# Helical minibinder variants against a GIY-YIG catalytic domain-containing protein

The target is a GIY-YIG catalytic domain-containing protein.

Target sequence: MTINELTPKPTVKLQFKLVSFKTVPQENGCYILTTFDNTILYIGLATNLNKRFKQHLDNPEKTNPTSEGKAIWFYFTTFDPRNLQKLERTWLNQFSDKHGRLPILNKVNSPIG

Starting binder: QTLQELIEEFVDLGGERFEDEVLAALKAVKDAENAGDEVAARRARRRQREVLERDIAELRRQQ

In silico complex, binder last:
């Protein structure tokens, strides 16, 4: 499953590098880390996308290579804070319906809000 | 220099105009690996490296 098969699609694509940090808004939203060829590695939510972006850049668990590749792209969409968990769950369910598992970097079940 | 490091350098150099051929080379590797054909996979990985190195060299020449 690639990023383009998600509904709704994330609205912004950035390099997962420090150069993108100031472009990531301090807003509520959901985001996705992908490989160069848009293989989904991680799906998450944040009340502050900018802060979460920097936390992941500093976290080897998100920056180290995986068997599916390394995070190259940070996709995101700002979203209604009351519905962040529902959007994240929607994307996780779409992924798991196709693959029978969570994305490789999502190690635990996300709560349903 | 690993294939992953070459991909990162390609992205850093703004390789958008070569992206389709780099993606095609990566797809060929994945197709061969999924088929369990190790000879084809080794050949495709060699081709992937060649495409990346060539495109990086061209991008650097144009900087």
């Amino acid at each position: 499953m690639t990023i383009n098969e998600l509904t709704p699609k994330p609205t912004v694509k950035l390099q997962f590098k420090l150069v993108s940090f100031k472009t990531v808004p301090q807003e509520n939203g959901c985001y996705i880390l992908t490989t160069f060829d848009n293989t989904i590695l991680y799906i998450g939510l944040a009340t502050n996308l900018n802060k979460r972006f920097k936390q992941h850049l500093d976290n080897p668990e998100k920056t180290n290579p995986t068997s599916e590749g390394k995070a190259i792209w940070f996709y995101f969409t700002t979203f209604d804070p009351r519905n962040l968990q529902k959007l994240e769950r929607t994307w996780l369910n779409q992924f798991s319906d196709k693959h029978g598992r969570l994305p490789i970097l999502n190690k635990v079940n996300s709560p349903i809000g | 220099q690993t294939l992953q490091e070459l991909i990162e350098e390609f992205v850093d150099l703004g390789g958008e105009r070569f992206e389709d051929e780099v993606l095609a080379a990566l797809k060929a590797v994945k197709d061969a690996e999924n088929a369990g054909d190790e000879v084809a996979a080794r050949r495709a990985r060699r081709r992937q490296r060649e495409v990346l190195e060539r495109d990086i060299a061209e991008l650097r020449r144009q900087q």

All structures and outcomes here are computed predictions, not measurements, and real binding may differ.

## Helix 1 and the target surface around K70

Swap in L3V and R17Q, and the binder is predicted to bind more strongly than the starting design. Neither position 3 in helix 1 nor position 17 in helix 2 keeps contact with the target before or after, so the contacts do not explain the gain. Both substitutions go forward in the current lead.

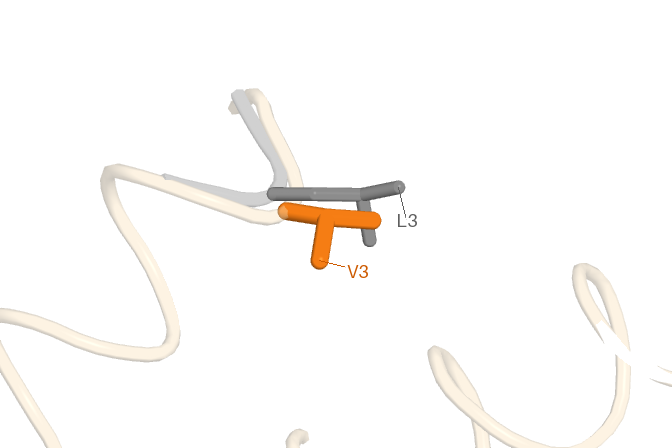
L3V, with no target residue near enough to draw; close-ups show old side chains in gray, new ones in orange and target residues in blue. In every panel, a dashed line is a polar contact in that particular model; the text follows the consensus of the predictions, so the two can differ.

In the V3I and Q4E variant, predicted recognition of the target is poorer. Position 3 stays out of the interface, while E4 loses the contact that Q4 makes with target K70. That loss is a plausible cause, although the two substitutions are not separated. Neither is kept.

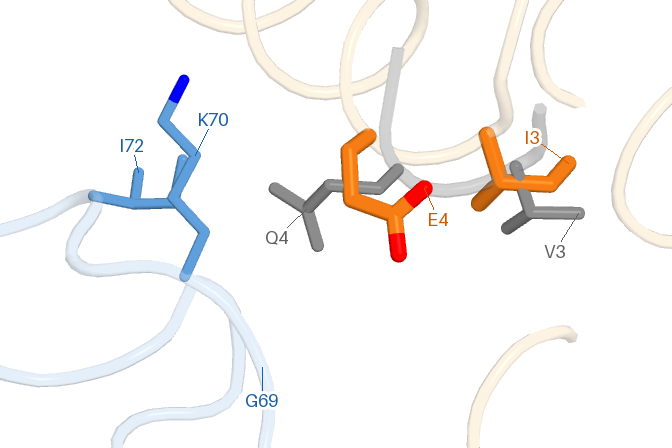
Q4E and V3I, with target G69, K70 and I72.

Together, Q4V, E8Y, F10I and K30R greatly destabilize the modelled complex and are dropped. In the current lead, Q4 and E8 lie against target K70, E8 also pairing with its charge. Binder F10 rests on target F36, and binder K30 forms a salt bridge with target D37. The variant cannot be placed reliably, so its contacts are unknown, though tyrosine cannot replace the charge of E8.

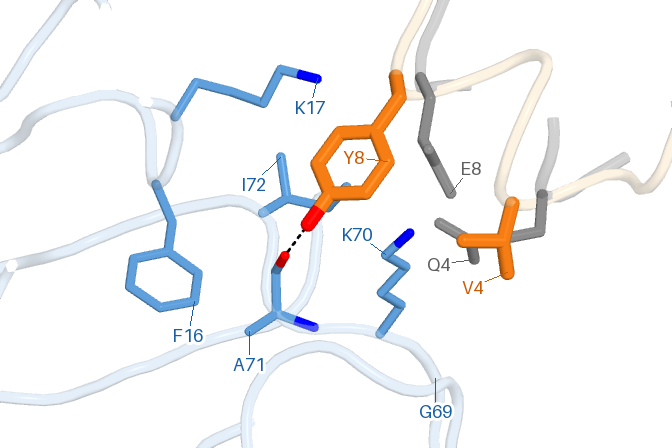
E8Y and Q4V, with target residues including K17, K70 and I72.

It would seem that V11F and G14E leave predicted affinity far lower, so the current lead stands. Binder V11 nestles among target Q15, F36, I72 and W73, whereas binder G14 sits in a loop with no lasting contact. No dependable binding mode emerges. Phenylalanine may overfill the site, or losing glycine may strain the loop.

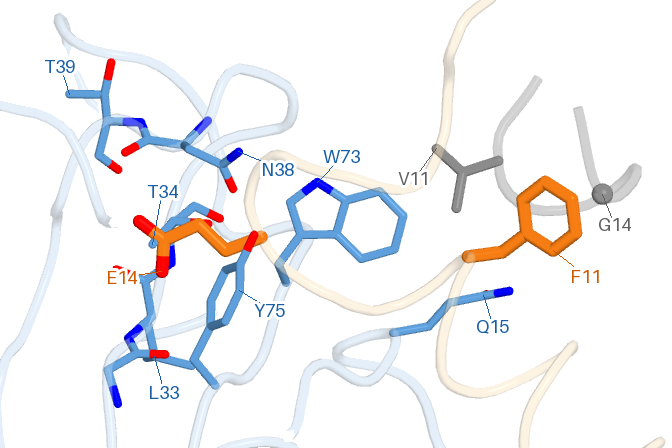
V11F and G14E laid onto the earlier design's pose, with target residues including Q15, T34 and W73.

When you put Q4F, D12E, L26K and K27D into the binder, expected affinity falls sharply. Binder Q4 normally meets target K70, D12 pairs with target K17, and L26 leans on target D37, while K27 has no regular partner. With both helices altered and the variant's position uncertain, no single substitution can be blamed. All are discarded.

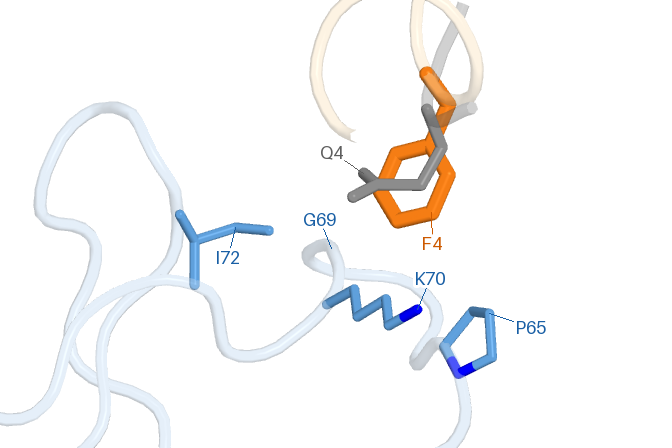
Q4F, with target P65, G69, K70 and I72.

## The edges and centre of the two-helix face

Swap in K30Y and Q48L, and you get a weaker predicted binder, which is set aside. Tyrosine gives up the salt bridge from binder K30 to target D37 and finds no replacement, although the binder's V11 backbone gains a hydrogen bond to target Q15. Position 48, in helix 3, is outside the interface either way, making the lost charge pair the likelier cause.

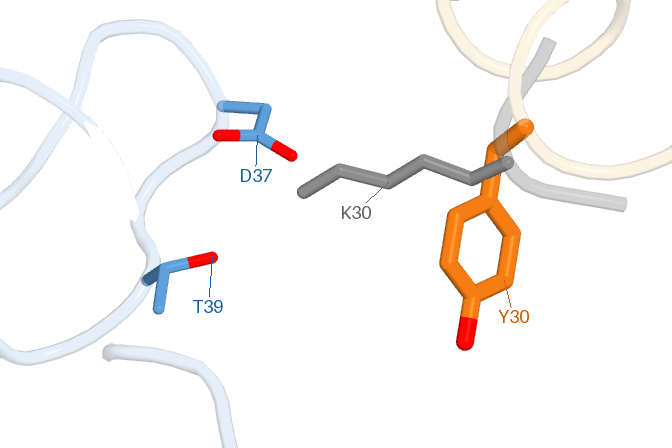
K30Y, with target D37 and T39.

In the Q4L variant, predicted recognition is about the same. Leucine preserves the contact with target K70 and also reaches target P65. This suggests that the glutamine amide is dispensable if the side chain can still lie along the lysine. The current lead retains Q4.

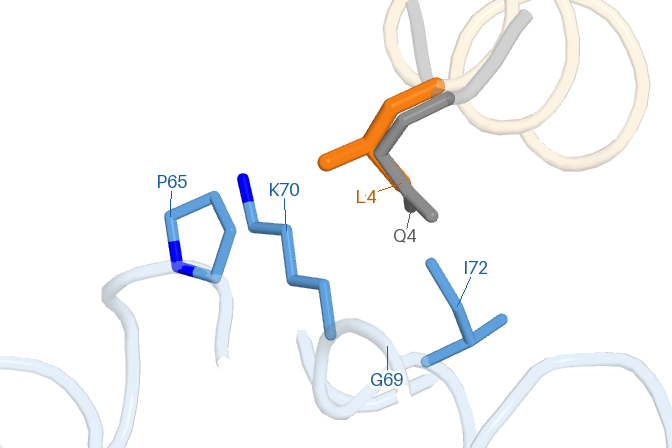
Q4L, with target P65, G69, K70 and I72.

The combination of E8W, V11A, D12G and L26F strongly destabilizes the computed complex and is not kept. It removes the acids that pair with target K70 and K17, shrinks the valine beside target F36 and W73, and enlarges the residue next to target D37. Glycine may also loosen helix 1. Any of these could matter, and there is no trustworthy arrangement to inspect.

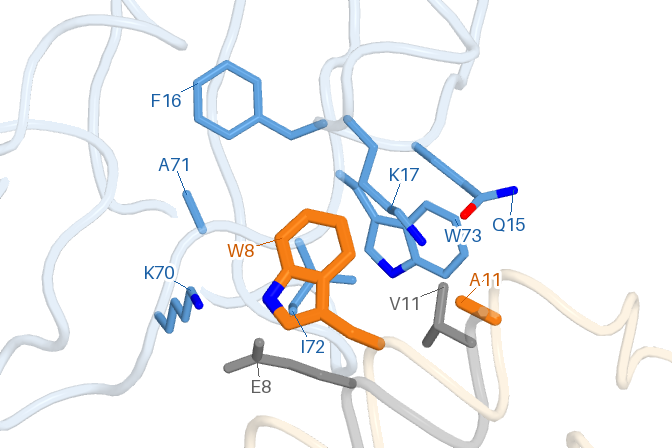
E8W and V11A, with target residues including Q15, K70, I72 and W73.

## Helix 2 and the target's F36–D37 loop

It would seem that L26I, N34R, D55F and I56V leave predicted affinity higher. Where binder L26 touches only target D37, I26 also reaches target F36, and binder E19 picks up a contact with that ring. Position 34 in helix 2 and positions 55 and 56 in helix 3 stay off the target. Better coverage of F36 is a reasonable explanation, but L26I is not tested alone. All four substitutions enter the current lead.

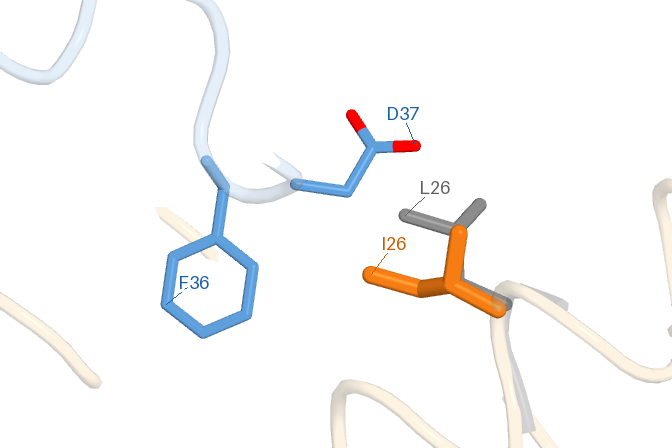
L26I, with target F36 and D37.

When you put E8N, E19Y, K30E and A41L into the binder, modelled affinity drops steeply, and the current lead stays. The first three remove the charges that pair with target K70, K13 and D37, respectively, while A41 in helix 3 has no target partner. The new geometry is unresolved, but in the old one E30 would face another acid.

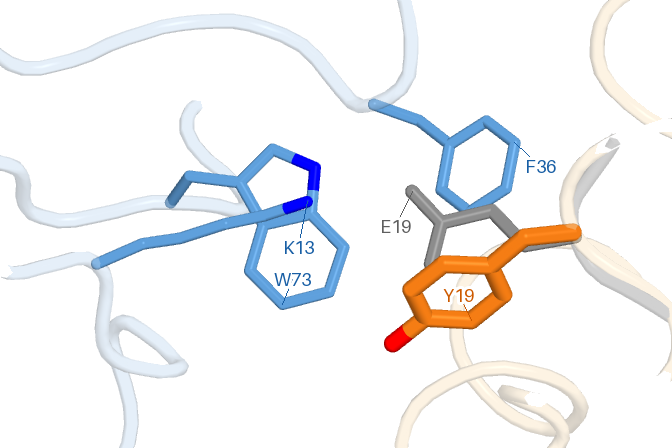
E19Y laid onto the earlier design's pose, with target K13, F36 and W73.

Swap in I26D alone, and the binder is predicted to be much weaker. A hydrophobic side chain covering target F36 and D37 becomes a carboxylate close to that of D37. Binder D12 also loses its hydrogen bond to target Q15. Charge repulsion and lost packing probably both contribute, and I26 is retained.

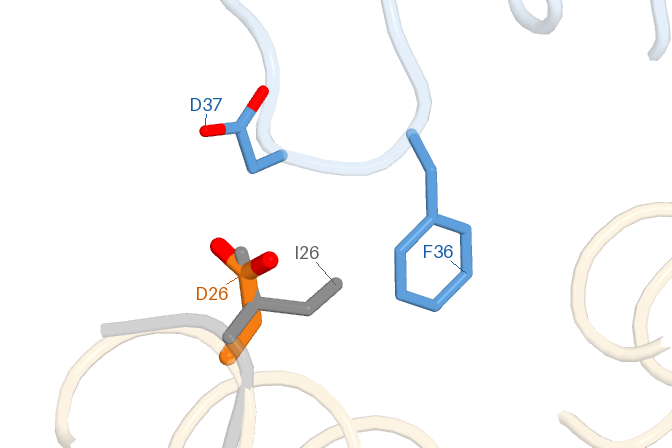
I26D, with target F36 and D37.

In the D20Q variant, predicted recognition is better. Neither residue at this helix 2 position engages the target consistently, so the contacts offer no explanation. Glutamine generally suits a helix better than aspartate, which might help indirectly. Q20 joins the current lead.

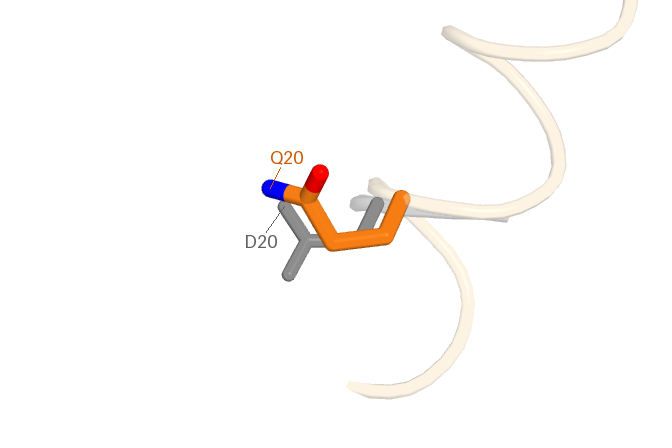
D20Q, with no target residue close enough to be shown.

## The hydrophobic patch at target F36 and W73

Made together, Q4Y, F10V, V11Y and I26K severely destabilize the predicted complex and are dropped. Binder Q4 normally meets target K70, while F10, V11 and I26 all help surround target F36. The variant has no well-defined placement. Shrinking one of these hydrophobic residues, enlarging another and charging the third could plausibly spoil their shared fit.

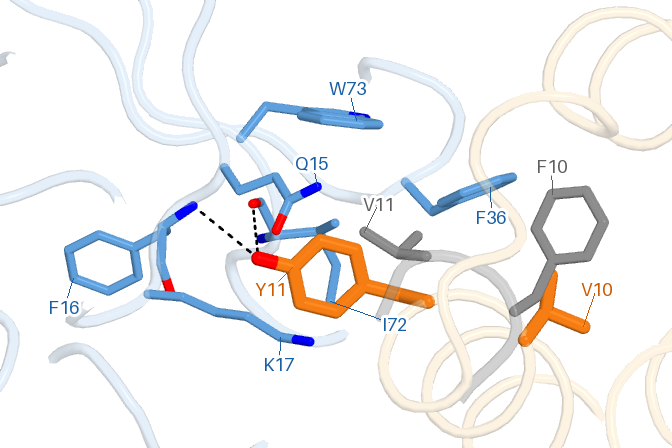
V11Y and F10V, with target residues including Q15, F36 and W73.

It would seem that Q4E, V11I, D12Y and V22M leave expected affinity much lower, and none is carried forward. Tyrosine cannot reproduce the salt bridge from binder D12 to target K17, two valines against target F36 grow larger, and the glutamine beside target K70 becomes an acid. The complex is too uncertain to separate these effects.

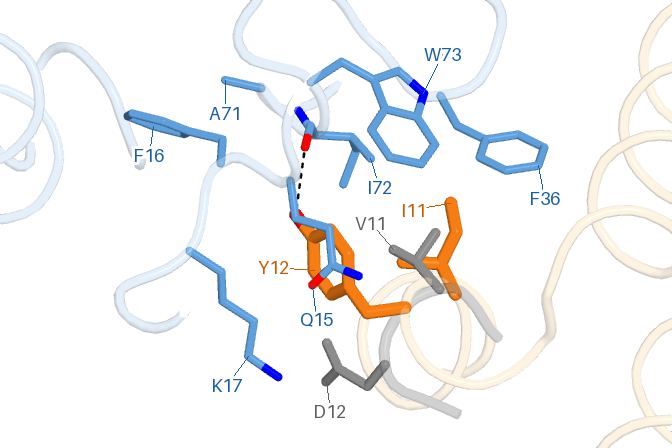
D12Y and V11I, with target residues including Q15, K17, F36 and W73.

When you put Q4A and L23F into the binder, predicted affinity falls a long way. A4 no longer reaches target K70. F23 still contacts target F36 and D37 as leucine does, but binder E19 loses its salt bridge to target K13. The larger ring may shift helix 2, though the shorter residue at position 4 could also matter. The current lead is unchanged.

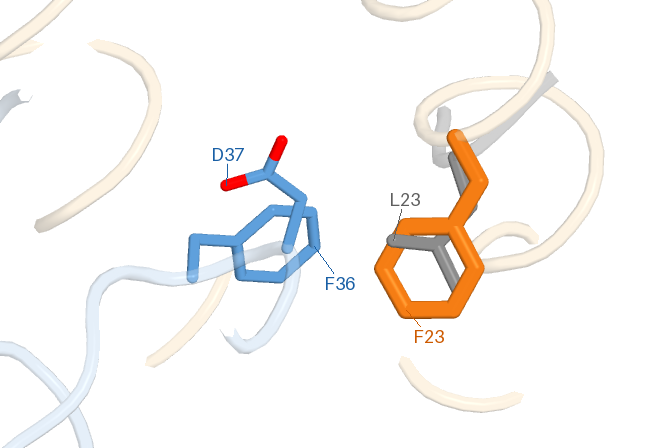
L23F, with target F36 and D37.

Swap in V11L, L23V, I26N and K30H, and predicted binding ends up far weaker. Binder L11 keeps target F36 and W73 but loses Q15, as does binder D12. Binder V23 holds only target F36, while N26 leaves that ring and hydrogen-bonds to target D37. H30 makes neither the salt bridge to target D37 nor the hydrogen bond to target T39. These scattered losses probably add up, and the variant is discarded.

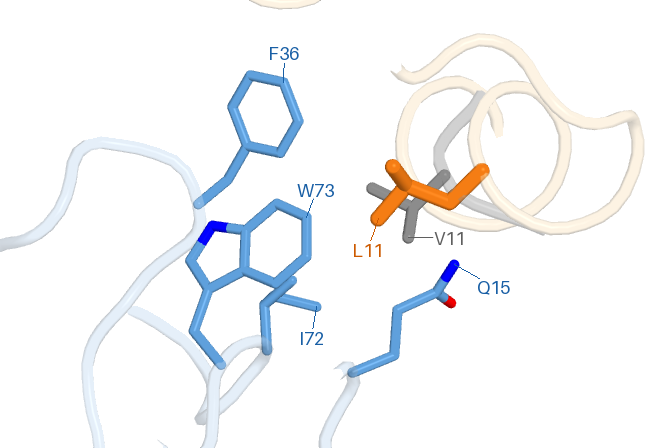
V11L, with target Q15, F36, I72 and W73.

## The helix 1 acids and target K17 and K70

In the E8Q and D12S variant, predicted recognition is far poorer. Binder Q8 only grazes target K70 and I72. S12 hydrogen-bonds to target K17 but lacks the aspartate's salt bridge and its bond to target Q15. Binder I7 gains contact with target I72, apparently too little to offset the lost charge pairs. Neither substitution is kept.

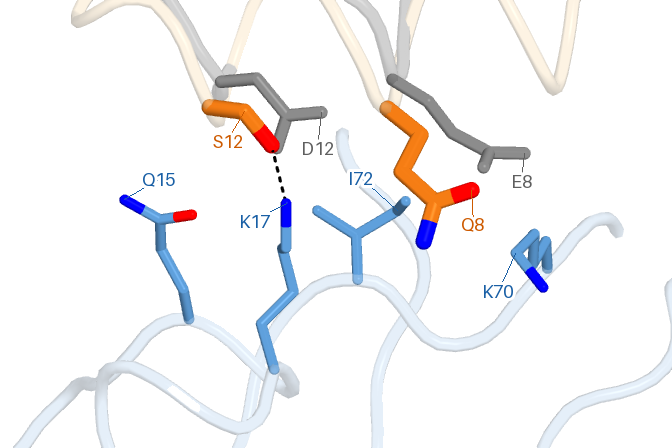
D12S and E8Q, with target Q15, K17, K70 and I72.

On its own, E8Q destabilizes the modelled complex, so E8 stays. Glutamine leaves target K70 and settles against target I72. Binder Q4 gains contacts with target P65 and G69 and a hydrogen bond to the K70 backbone, but binder D12 and E19 lose their links to target Q15 and K13. The penalty is smaller than with D12S added, suggesting that both acids contribute.

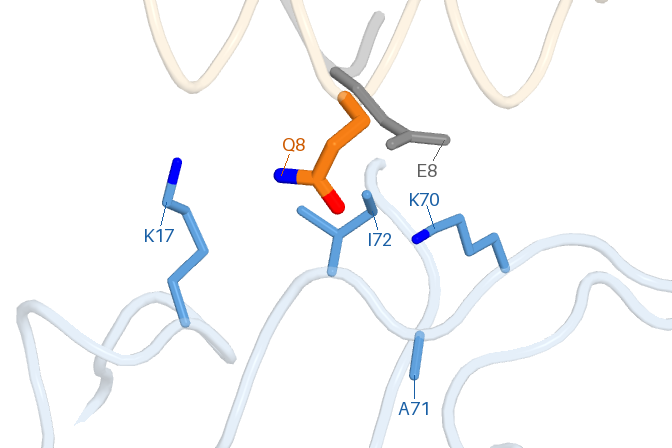
E8Q, with target K17, K70, A71 and I72.

## The whole interface

The best design carries L3V, R17Q, D20Q, L26I, N34R, D55F and I56V. It is predicted to bind far better than the start, with a confidently modelled interface.

Final sequence: QTVQELIEEFVDLGGEQFEQEVLAAIKAVKDAERAGDEVAARRARRRQREVLERFVAELRRQQ

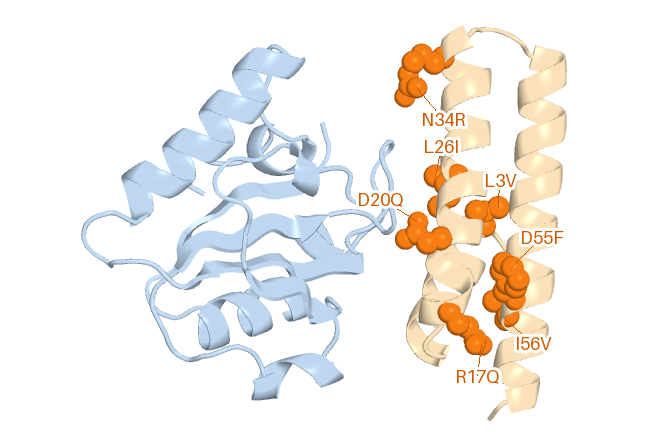
The final complex, with the target pale blue, the binder pale orange and side chains that differ from the start as orange spheres.

The predictions favor a hydrophobic centre in which binder I7, F10, V11, V22, L23 and I26 surround target F36, with V11 also meeting target Q15 and W73. Around it they favor complementary charges: binder E8, D12 and E19 opposite target K70, K17 and K13, and binder K30 beside target D37 and T39. Binder position 4 accepts glutamine or leucine against target K70. Positions outside the interface also deserve attention, since some predicted gains arise there without direct contact.

The clearest things to avoid are aspartate at binder position 26 and loss of the charge at position 8, especially together with that at position 12. Resizing V11 or L23 and replacing K30 also look unfavorable, though that evidence comes only from variants with several substitutions.